# Mutations in a minibinder against an Anaerolineaceae phosphoesterase domain protein

The target was a calcineurin-like phosphoesterase domain-containing protein from Anaerolineaceae, possibly represented here by a single domain: MDHRILVISDKVSEQLYEPANKKSLGDIRFILSCGDLPYDFLENMVSTYNVPLYFVRGNHAKFYESESGVVHDHPWGCIDLHVRSIKDASGFLLAGVQGCHLYNNGPYQYSQAGMWQFVFRLVPALMANFALSGRYLDIFVTHASPWGIQEGKDEAHQGIKAFLWLLKVFKPLYHFHGHVYDFGKNTPMIIQYGTTQVVNTYGYRTHPISLERKPVPFAEE

The starting design was a 63-residue minibinder: SDDDADFGDITPDQLFSALLYVRFVARGEDPDDAARRAGISPEDLRDPEYRLFIRRLAQALAQ

Computed backbone of the complex, before any changes:
Amino acid sequence: MDHRILVISDKVSEQLYEPANKKSLGDIRFILSCGDLPYDFLENMVSTYNVPLYFVRGNHAKFYESESGVVHDHPWGCIDLHVRSIKDASGFLLAGVQGCHLYNNGPYQYSQAGMWQFVFRLVPALMANFALSGRYLDIFVTHASPWGIQEGKDEAHQGIKAFLWLLKVFKPLYHFHGHVYDFGKNTPMIIQYGTTQVVNTYGYRTHPISLERKPVPFAEE
Amino acid sequence: SDDDADFGDITPDQLFSALLYVRFVARGEDPDDAARRAGISPEDLRDPEYRLFIRRLAQALAQ
């Protein structure tokens, strides 16, 4: 049984507000935000699409103050995946980790060791998923990319070793991330790693998902 | 330091045993008894990478 989701990160795509564009996207089961988008944009996405929105934070805090003076330090009505595992109503098991590799002492930046701590904190929930549902995890959501896959050359865009380990051990069907863009122009947006499809979500895209284990539907040249 | 460890050879069974072991020791069980109850083989107990994995797992879950 196939579903369609909307995945977003980093660059605001204002056409997503437009009713004609919404209609052209078809039926969206849920939205994944892979970080570095303004919280008011995420709140607008929930209002526009009326489906669950799951998010992780990137390395840039995107809070805002409403016209009534209320500060939104998280996107209201959205579901934070950081170091949590949640089962969507569609049956997909989701989990996520926020942030990127440390490059200056700003927020949501972590050493490789810090990222290992987050991933290890997920382990009990993933093992519980297997005991309850027969699967560890279906969709892993992060801001930063896994080590050696769709990573940049600088400290900020360095891939995360703990994420690669999670893919090796728990073998989710999909890993959606943002953060990295066009550093090499020919870097593919979708890479297959074993049985996991690793998807760069920079900007937005719709993506088909299924609980069936399938070969990569398309590989970029 | 052991920062070069990538834990790539840790199997799902070893992961489950490590999780049980960490939990038993956290509740105050003797480490040798905890290892036996968790099903950790003597060979795995001698593996430096597996011992490091267990230590870092315990540190993460203590938070």

The site was a largely helical, hydrophobic surface that included target Trp116, Phe120, Val123, Pro124, Met127, Trp165 and Phe170. The starting binder met it with Phe7 from a loop, Leu15, Phe16 and Leu19 from helix 1, and Phe53, Arg56, Leu57, Ala60 and Leu61 from helix 4.

All structures and binding effects were computed rather than measured, and may be mistaken. Each mutant was made from and compared with the best design so far, called the reference.

## 1. L19Q

Binder Leu19, in helix 1, lay against target Pro124 and Met127. Replacing it with glutamine was predicted to improve binding, and the mutant became the reference. Gln19 made no steady contact, and binder Phe16 left Met127. In the binder's loop, however, Asp6 reached target Lys161, while Ile10 gained packing and a backbone hydrogen bond with Trp165. The benefit may have come from a shift that seated the loop better.

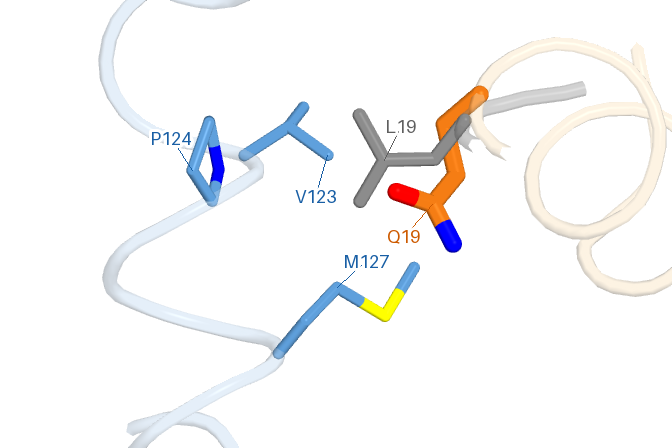
L19Q is shown with the old side chain in gray, the new one in orange, and target Val123, Pro124 and Met127 in blue. Here and below, any dashes link polar atoms that lie close in one sampled model; the text counts only contacts that most of the models share.

## 2. D3E/L15T

The binder's loop residue Asp3 grazed target Ala113, while Leu15 in helix 1 sat among Val123, Met127, Trp165 and Phe170. Predicted affinity was far lower, and neither mutation was kept. Glu3 brushed target Lys161, and Thr15 no longer reached Phe170. Binder Phe16 and Gln19 settled against Met127 and Pro124, respectively, but the contacts of Asp6 and Ile10 disappeared. Loosening of the loop may have mattered, although this pair could not show which mutation was responsible.

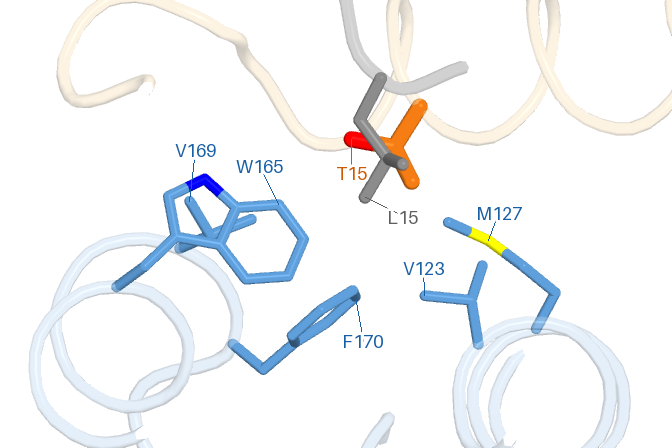
L15T is shown with target Val123, Met127, Trp165 and Phe170.

## 3. F53H/A60Q

In binder helix 4, Phe53 rested on target Phe120 and Trp165. Ala60 touched Gln117 and Phe120 and made a backbone hydrogen bond to Gln117. The pair was expected to reduce affinity greatly, so the reference stood. The mutant could not be placed reliably on the target. Histidine may have been too polar for the aromatic patch, or glutamine too large for alanine's space.

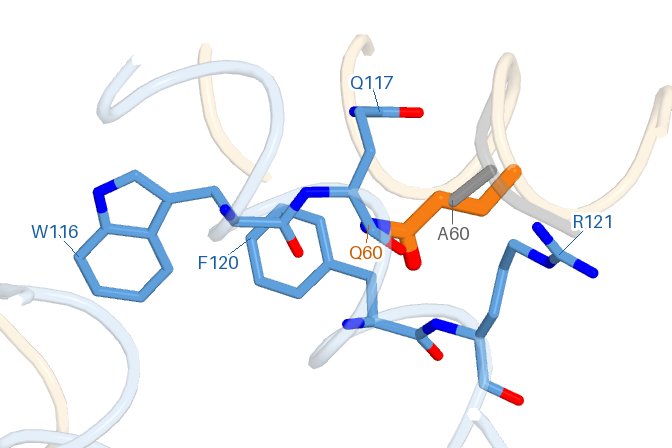
A60Q is overlaid on the reference pose beside target Trp116, Gln117, Phe120 and Arg121.

## 4. F53M

This mutation changed only binder Phe53, the neighbor of target Phe120 and Trp165. It was predicted to impair binding severely and was discarded. No dependable bound arrangement emerged. Methionine is hydrophobic but flexible, which suggested that the target's two aromatic side chains favored a flat, rigid ring here.

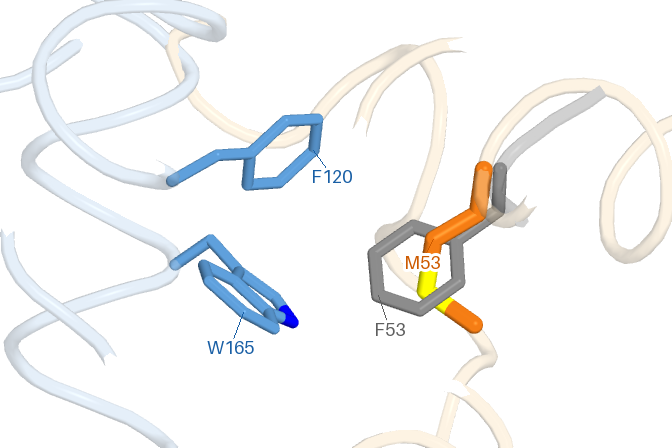
F53M is superimposed on the reference pose with target Phe120 and Trp165.

## 5. D3L/F53L

Leucine replaced both binder Asp3, which skimmed target Ala113, and Phe53, which contacted Phe120 and Trp165. The combination was predicted to be very harmful and was not carried forward. Its position on the target was uncertain. Loss of the aromatic ring was again a plausible cause, but removing the loop's negative charge could also have contributed.

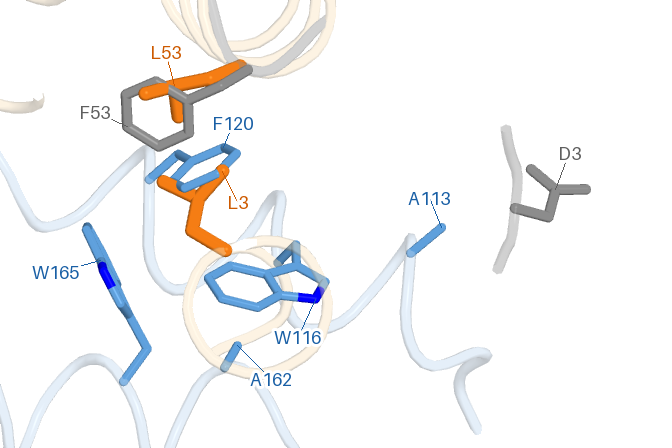
D3L/F53L is laid over the reference pose near target Ala113, Trp116, Phe120 and Trp165.

## 6. D3I

Binder Asp3, with its marginal contact to target Ala113, was changed on its own to isoleucine. Predicted affinity was much lower, and aspartate was retained. The mutant had no reliable placement, and so faint an original contact did not explain so large an effect. Aspartate may have supported the loop's conformation or supplied a useful charge.

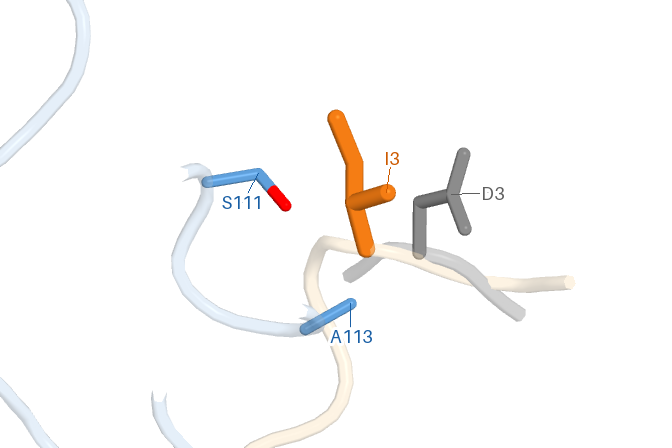
D3I is overlaid on the reference pose next to target Ser111 and Ala113.

## 7. P12L/Q59E

Pro12 in binder helix 1 contacted target Val169, and Gln59 in helix 4 only just reached Gln117. Together the mutations were expected to enhance affinity, and both joined L19Q in the reference. Leu12 kept Val169 and added target Tyr136, whereas Glu59 stayed at the margin. Binder Phe16 returned to Met127, and Ile10 lost its packing against Trp165 but kept the hydrogen bond. Wider hydrophobic coverage by helix 1 seemed the likeliest reason, although neither mutation was tested alone.

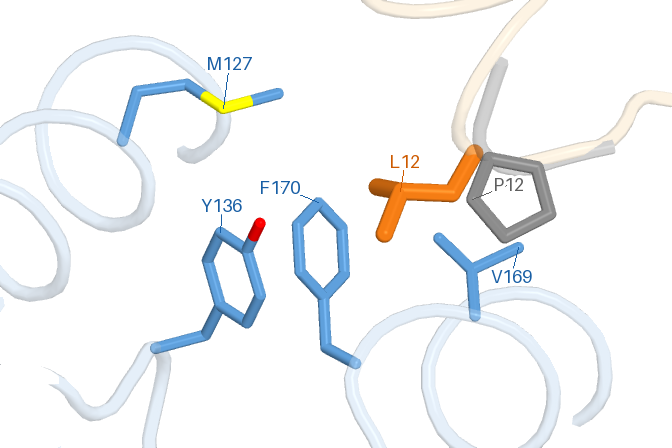
P12L appears with target Met127, Tyr136, Val169 and Phe170.

## 8. E49L/L61I

Within binder helix 4, Glu49 had no lasting contact with the target, and Leu61 leaned on target Pro124. Predicted affinity was about the same, so the reference was unchanged. Leu49 remained off the interface and Ile61 still met Pro124, which apparently accepted either aliphatic shape.

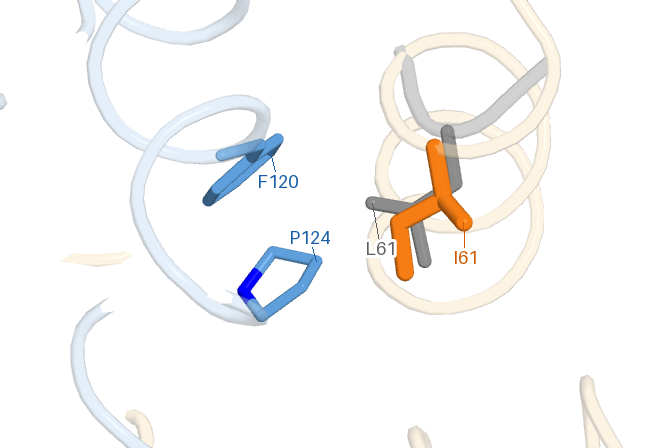
L61I is shown beside target Phe120 and Pro124.

## 9. F16I/R36E

Phe16 in binder helix 1 touched target Met127 and Tyr136, while Arg36 in helix 2 had no steady partner on the target. The pair was predicted to be harmless but offered no gain, and it was not adopted. Ile16 held Met127 and lost Tyr136, and Glu36 formed no stable contact. An aromatic ring thus seemed dispensable at position 16, perhaps because binder Leu12 also covered Tyr136.

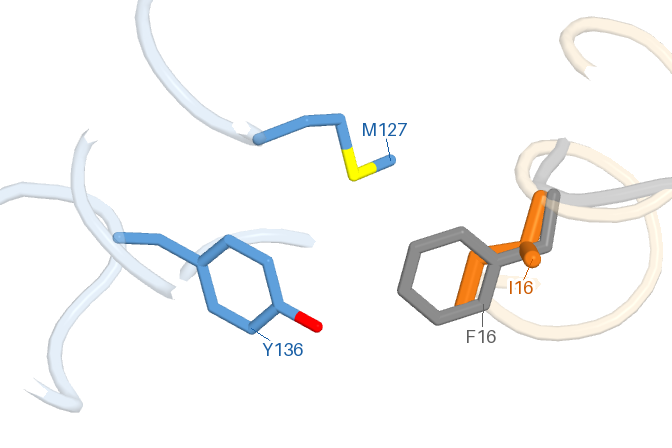
F16I is drawn with target Met127 and Tyr136.

## 10. F7Y/L15Y

Phe7 in the binder's loop lay on target Trp116 and Phe120 and made a backbone hydrogen bond to Trp165. Binder Leu15 contacted Val123, Met127, Trp165 and Phe170. The two tyrosines were predicted to impair binding greatly and were rejected.

Tyr7 kept its packing but lost the hydrogen bond. Tyr15 left Met127 and Phe170, contacting Phe120 and hydrogen-bonding to its backbone. Binder Asp2 and Asp3 gained hydrogen bonds to target Ala113 and His101, respectively, while Phe53 lost Trp165 and Arg56 lost its packing on Phe120. The larger, more polar side chains may have disturbed the hydrophobic fit more than the new bonds could repay.

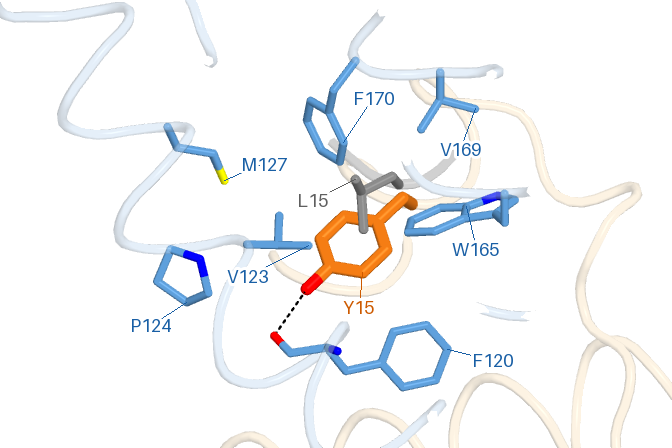
L15Y is shown among target Phe120, Val123, Met127, Trp165 and Phe170.

## 11. L15T

Binder Leu15, set against target Val123, Met127, Trp165 and Phe170, became threonine with no accompanying mutation. Predicted affinity was essentially unchanged, and the reference kept leucine. Thr15 lost only Phe170, which binder Leu12 picked up. This pointed toward D3E as the harmful part of mutant 2. That mutant still carried Pro12, however, so Leu12 may instead have made threonine tolerable.

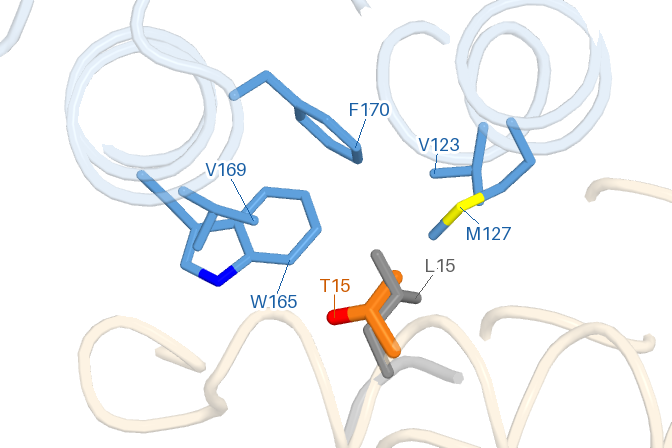
L15T appears with target Val123, Met127, Trp165, Val169 and Phe170.

## 12. I10V

Ile10 in the binder's loop engaged target Trp165 through a backbone hydrogen bond. Shortening it to valine was predicted to be neither helpful nor harmful, and the reference stood. Val10 made the same bond, consistent with an interaction that did not need isoleucine's extra carbon.

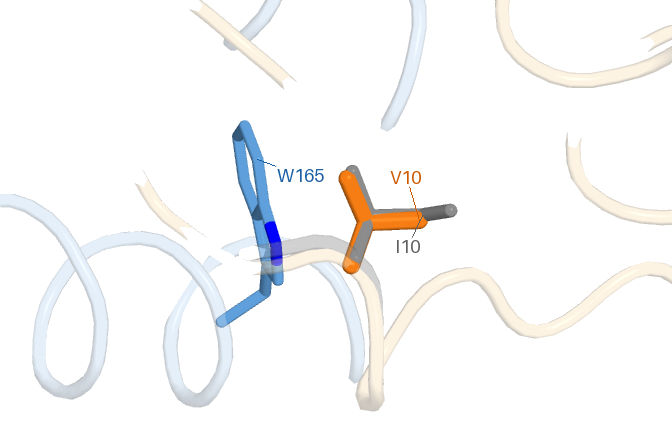
I10V is shown next to target Trp165.

## 13. Q19N/L57F

Binder Gln19 lightly touched target Val123, Pro124 and Met127, and Leu57 in helix 4 rested on Phe120. The pair was expected to leave affinity about level and was not retained. Asn19 lay against Met127, and Phe57 reached Val123 as well as Phe120. Binder Phe7 lost its hydrogen bond to Trp165, and Arg56 came away from Phe120. These gains and losses may have canceled.

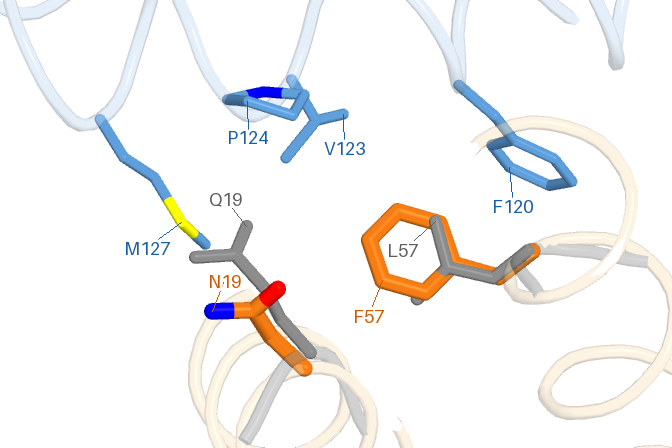
Q19N/L57F is drawn with target Phe120, Val123, Pro124 and Met127.

## 14. D6W/F7Y

In the binder's loop, Asp6 contacted target Lys161, while Phe7 met Trp116 and Phe120 and hydrogen-bonded to Trp165. Predicted affinity was lower, and both mutations were dropped. Trp6 touched Trp116 and Lys161, and binder Asp3 gained contacts with Ser111 and Gln112. Tyr7 again kept its packing without the hydrogen bond. Both Tyr7 mutants had fared poorly, suggesting that the hydroxyl was unwelcome, but F7Y was never isolated. Removing the negative charge beside Lys161 could also have mattered.

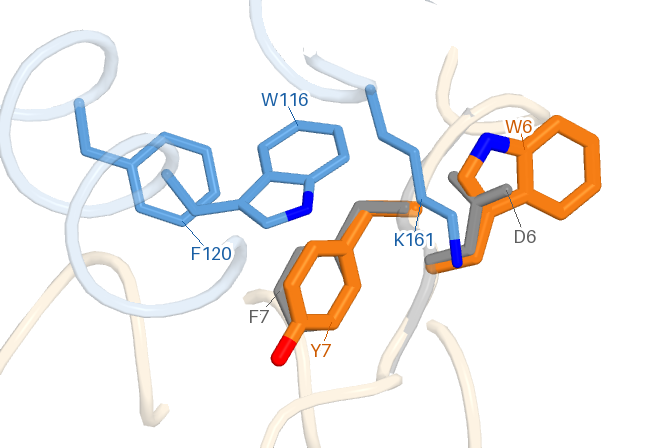
D6W/F7Y is shown with target Trp116, Phe120 and Lys161.

## 15. F7L

Leucine replaced binder Phe7, whose ring spanned target Trp116 and Phe120 and whose backbone bonded to Trp165. The mutation was expected to reduce affinity, so phenylalanine stayed. Leu7 touched only Trp116, and binder Asp6 lost Lys161. The smaller side chain probably could not bridge both aromatic residues, leaving the loop less well anchored.

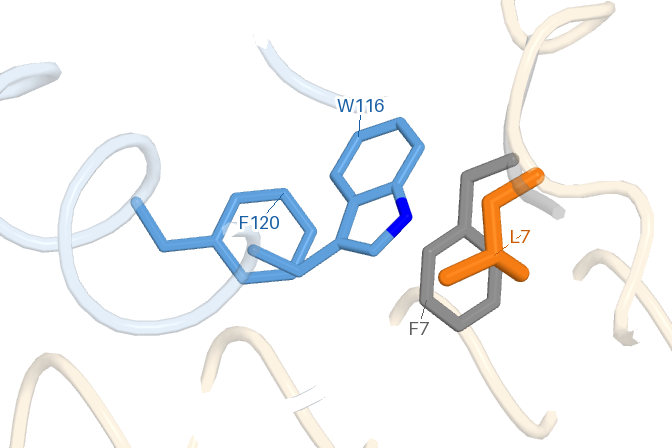
F7L appears beside target Trp116 and Phe120.

## The best design and what the predictions favored

The best design was mutant 7, carrying P12L/L19Q/Q59E, and its predicted affinity was far higher than that of the starting design.

Its sequence was: SDDDADFGDITLDQLFSAQLYVRFVARGEDPDDAARRAGISPEDLRDPEYRLFIRRLAEALAQ

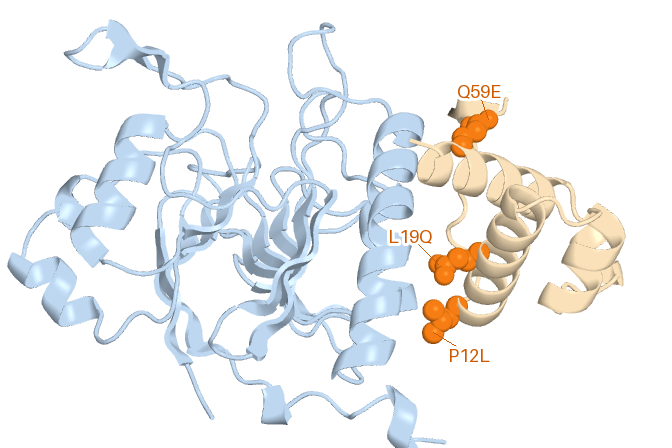
The final complex shows the target in pale blue and the binder in pale orange, with the P12L/L19Q/Q59E side chains as orange spheres.

The predictions favored phenylalanine at binder positions 7 and 53, against the target's aromatic cluster of Trp116, Phe120 and Trp165. Other hydrophobic side chains were poor substitutes. Binder Arg56, Leu57, Ala60 and Leu61 extended this contact along target Gln117, Phe120 and Pro124. The binder's loop added backbone hydrogen bonds from Phe7 and Ile10 to Trp165, and from Gly8 to Lys168.

In helix 1, the favored arrangement placed hydrophobic Leu12, Leu15 and Phe16 over target Val123, Met127, Tyr136, Val169 and Phe170, with polar glutamine preferred to leucine at position 19. Binder Val10, Thr15, Ile16, Asn19, Phe57 and Ile61 were tolerated in designs carrying Leu12, without predicted gain.

The predictions argued against removing either anchoring phenylalanine or replacing binder Asp3, despite its faint contact. Less certainly, because the evidence came from paired mutations, they also disfavored tyrosine at positions 7 and 15, tryptophan at 6 and glutamine at 60.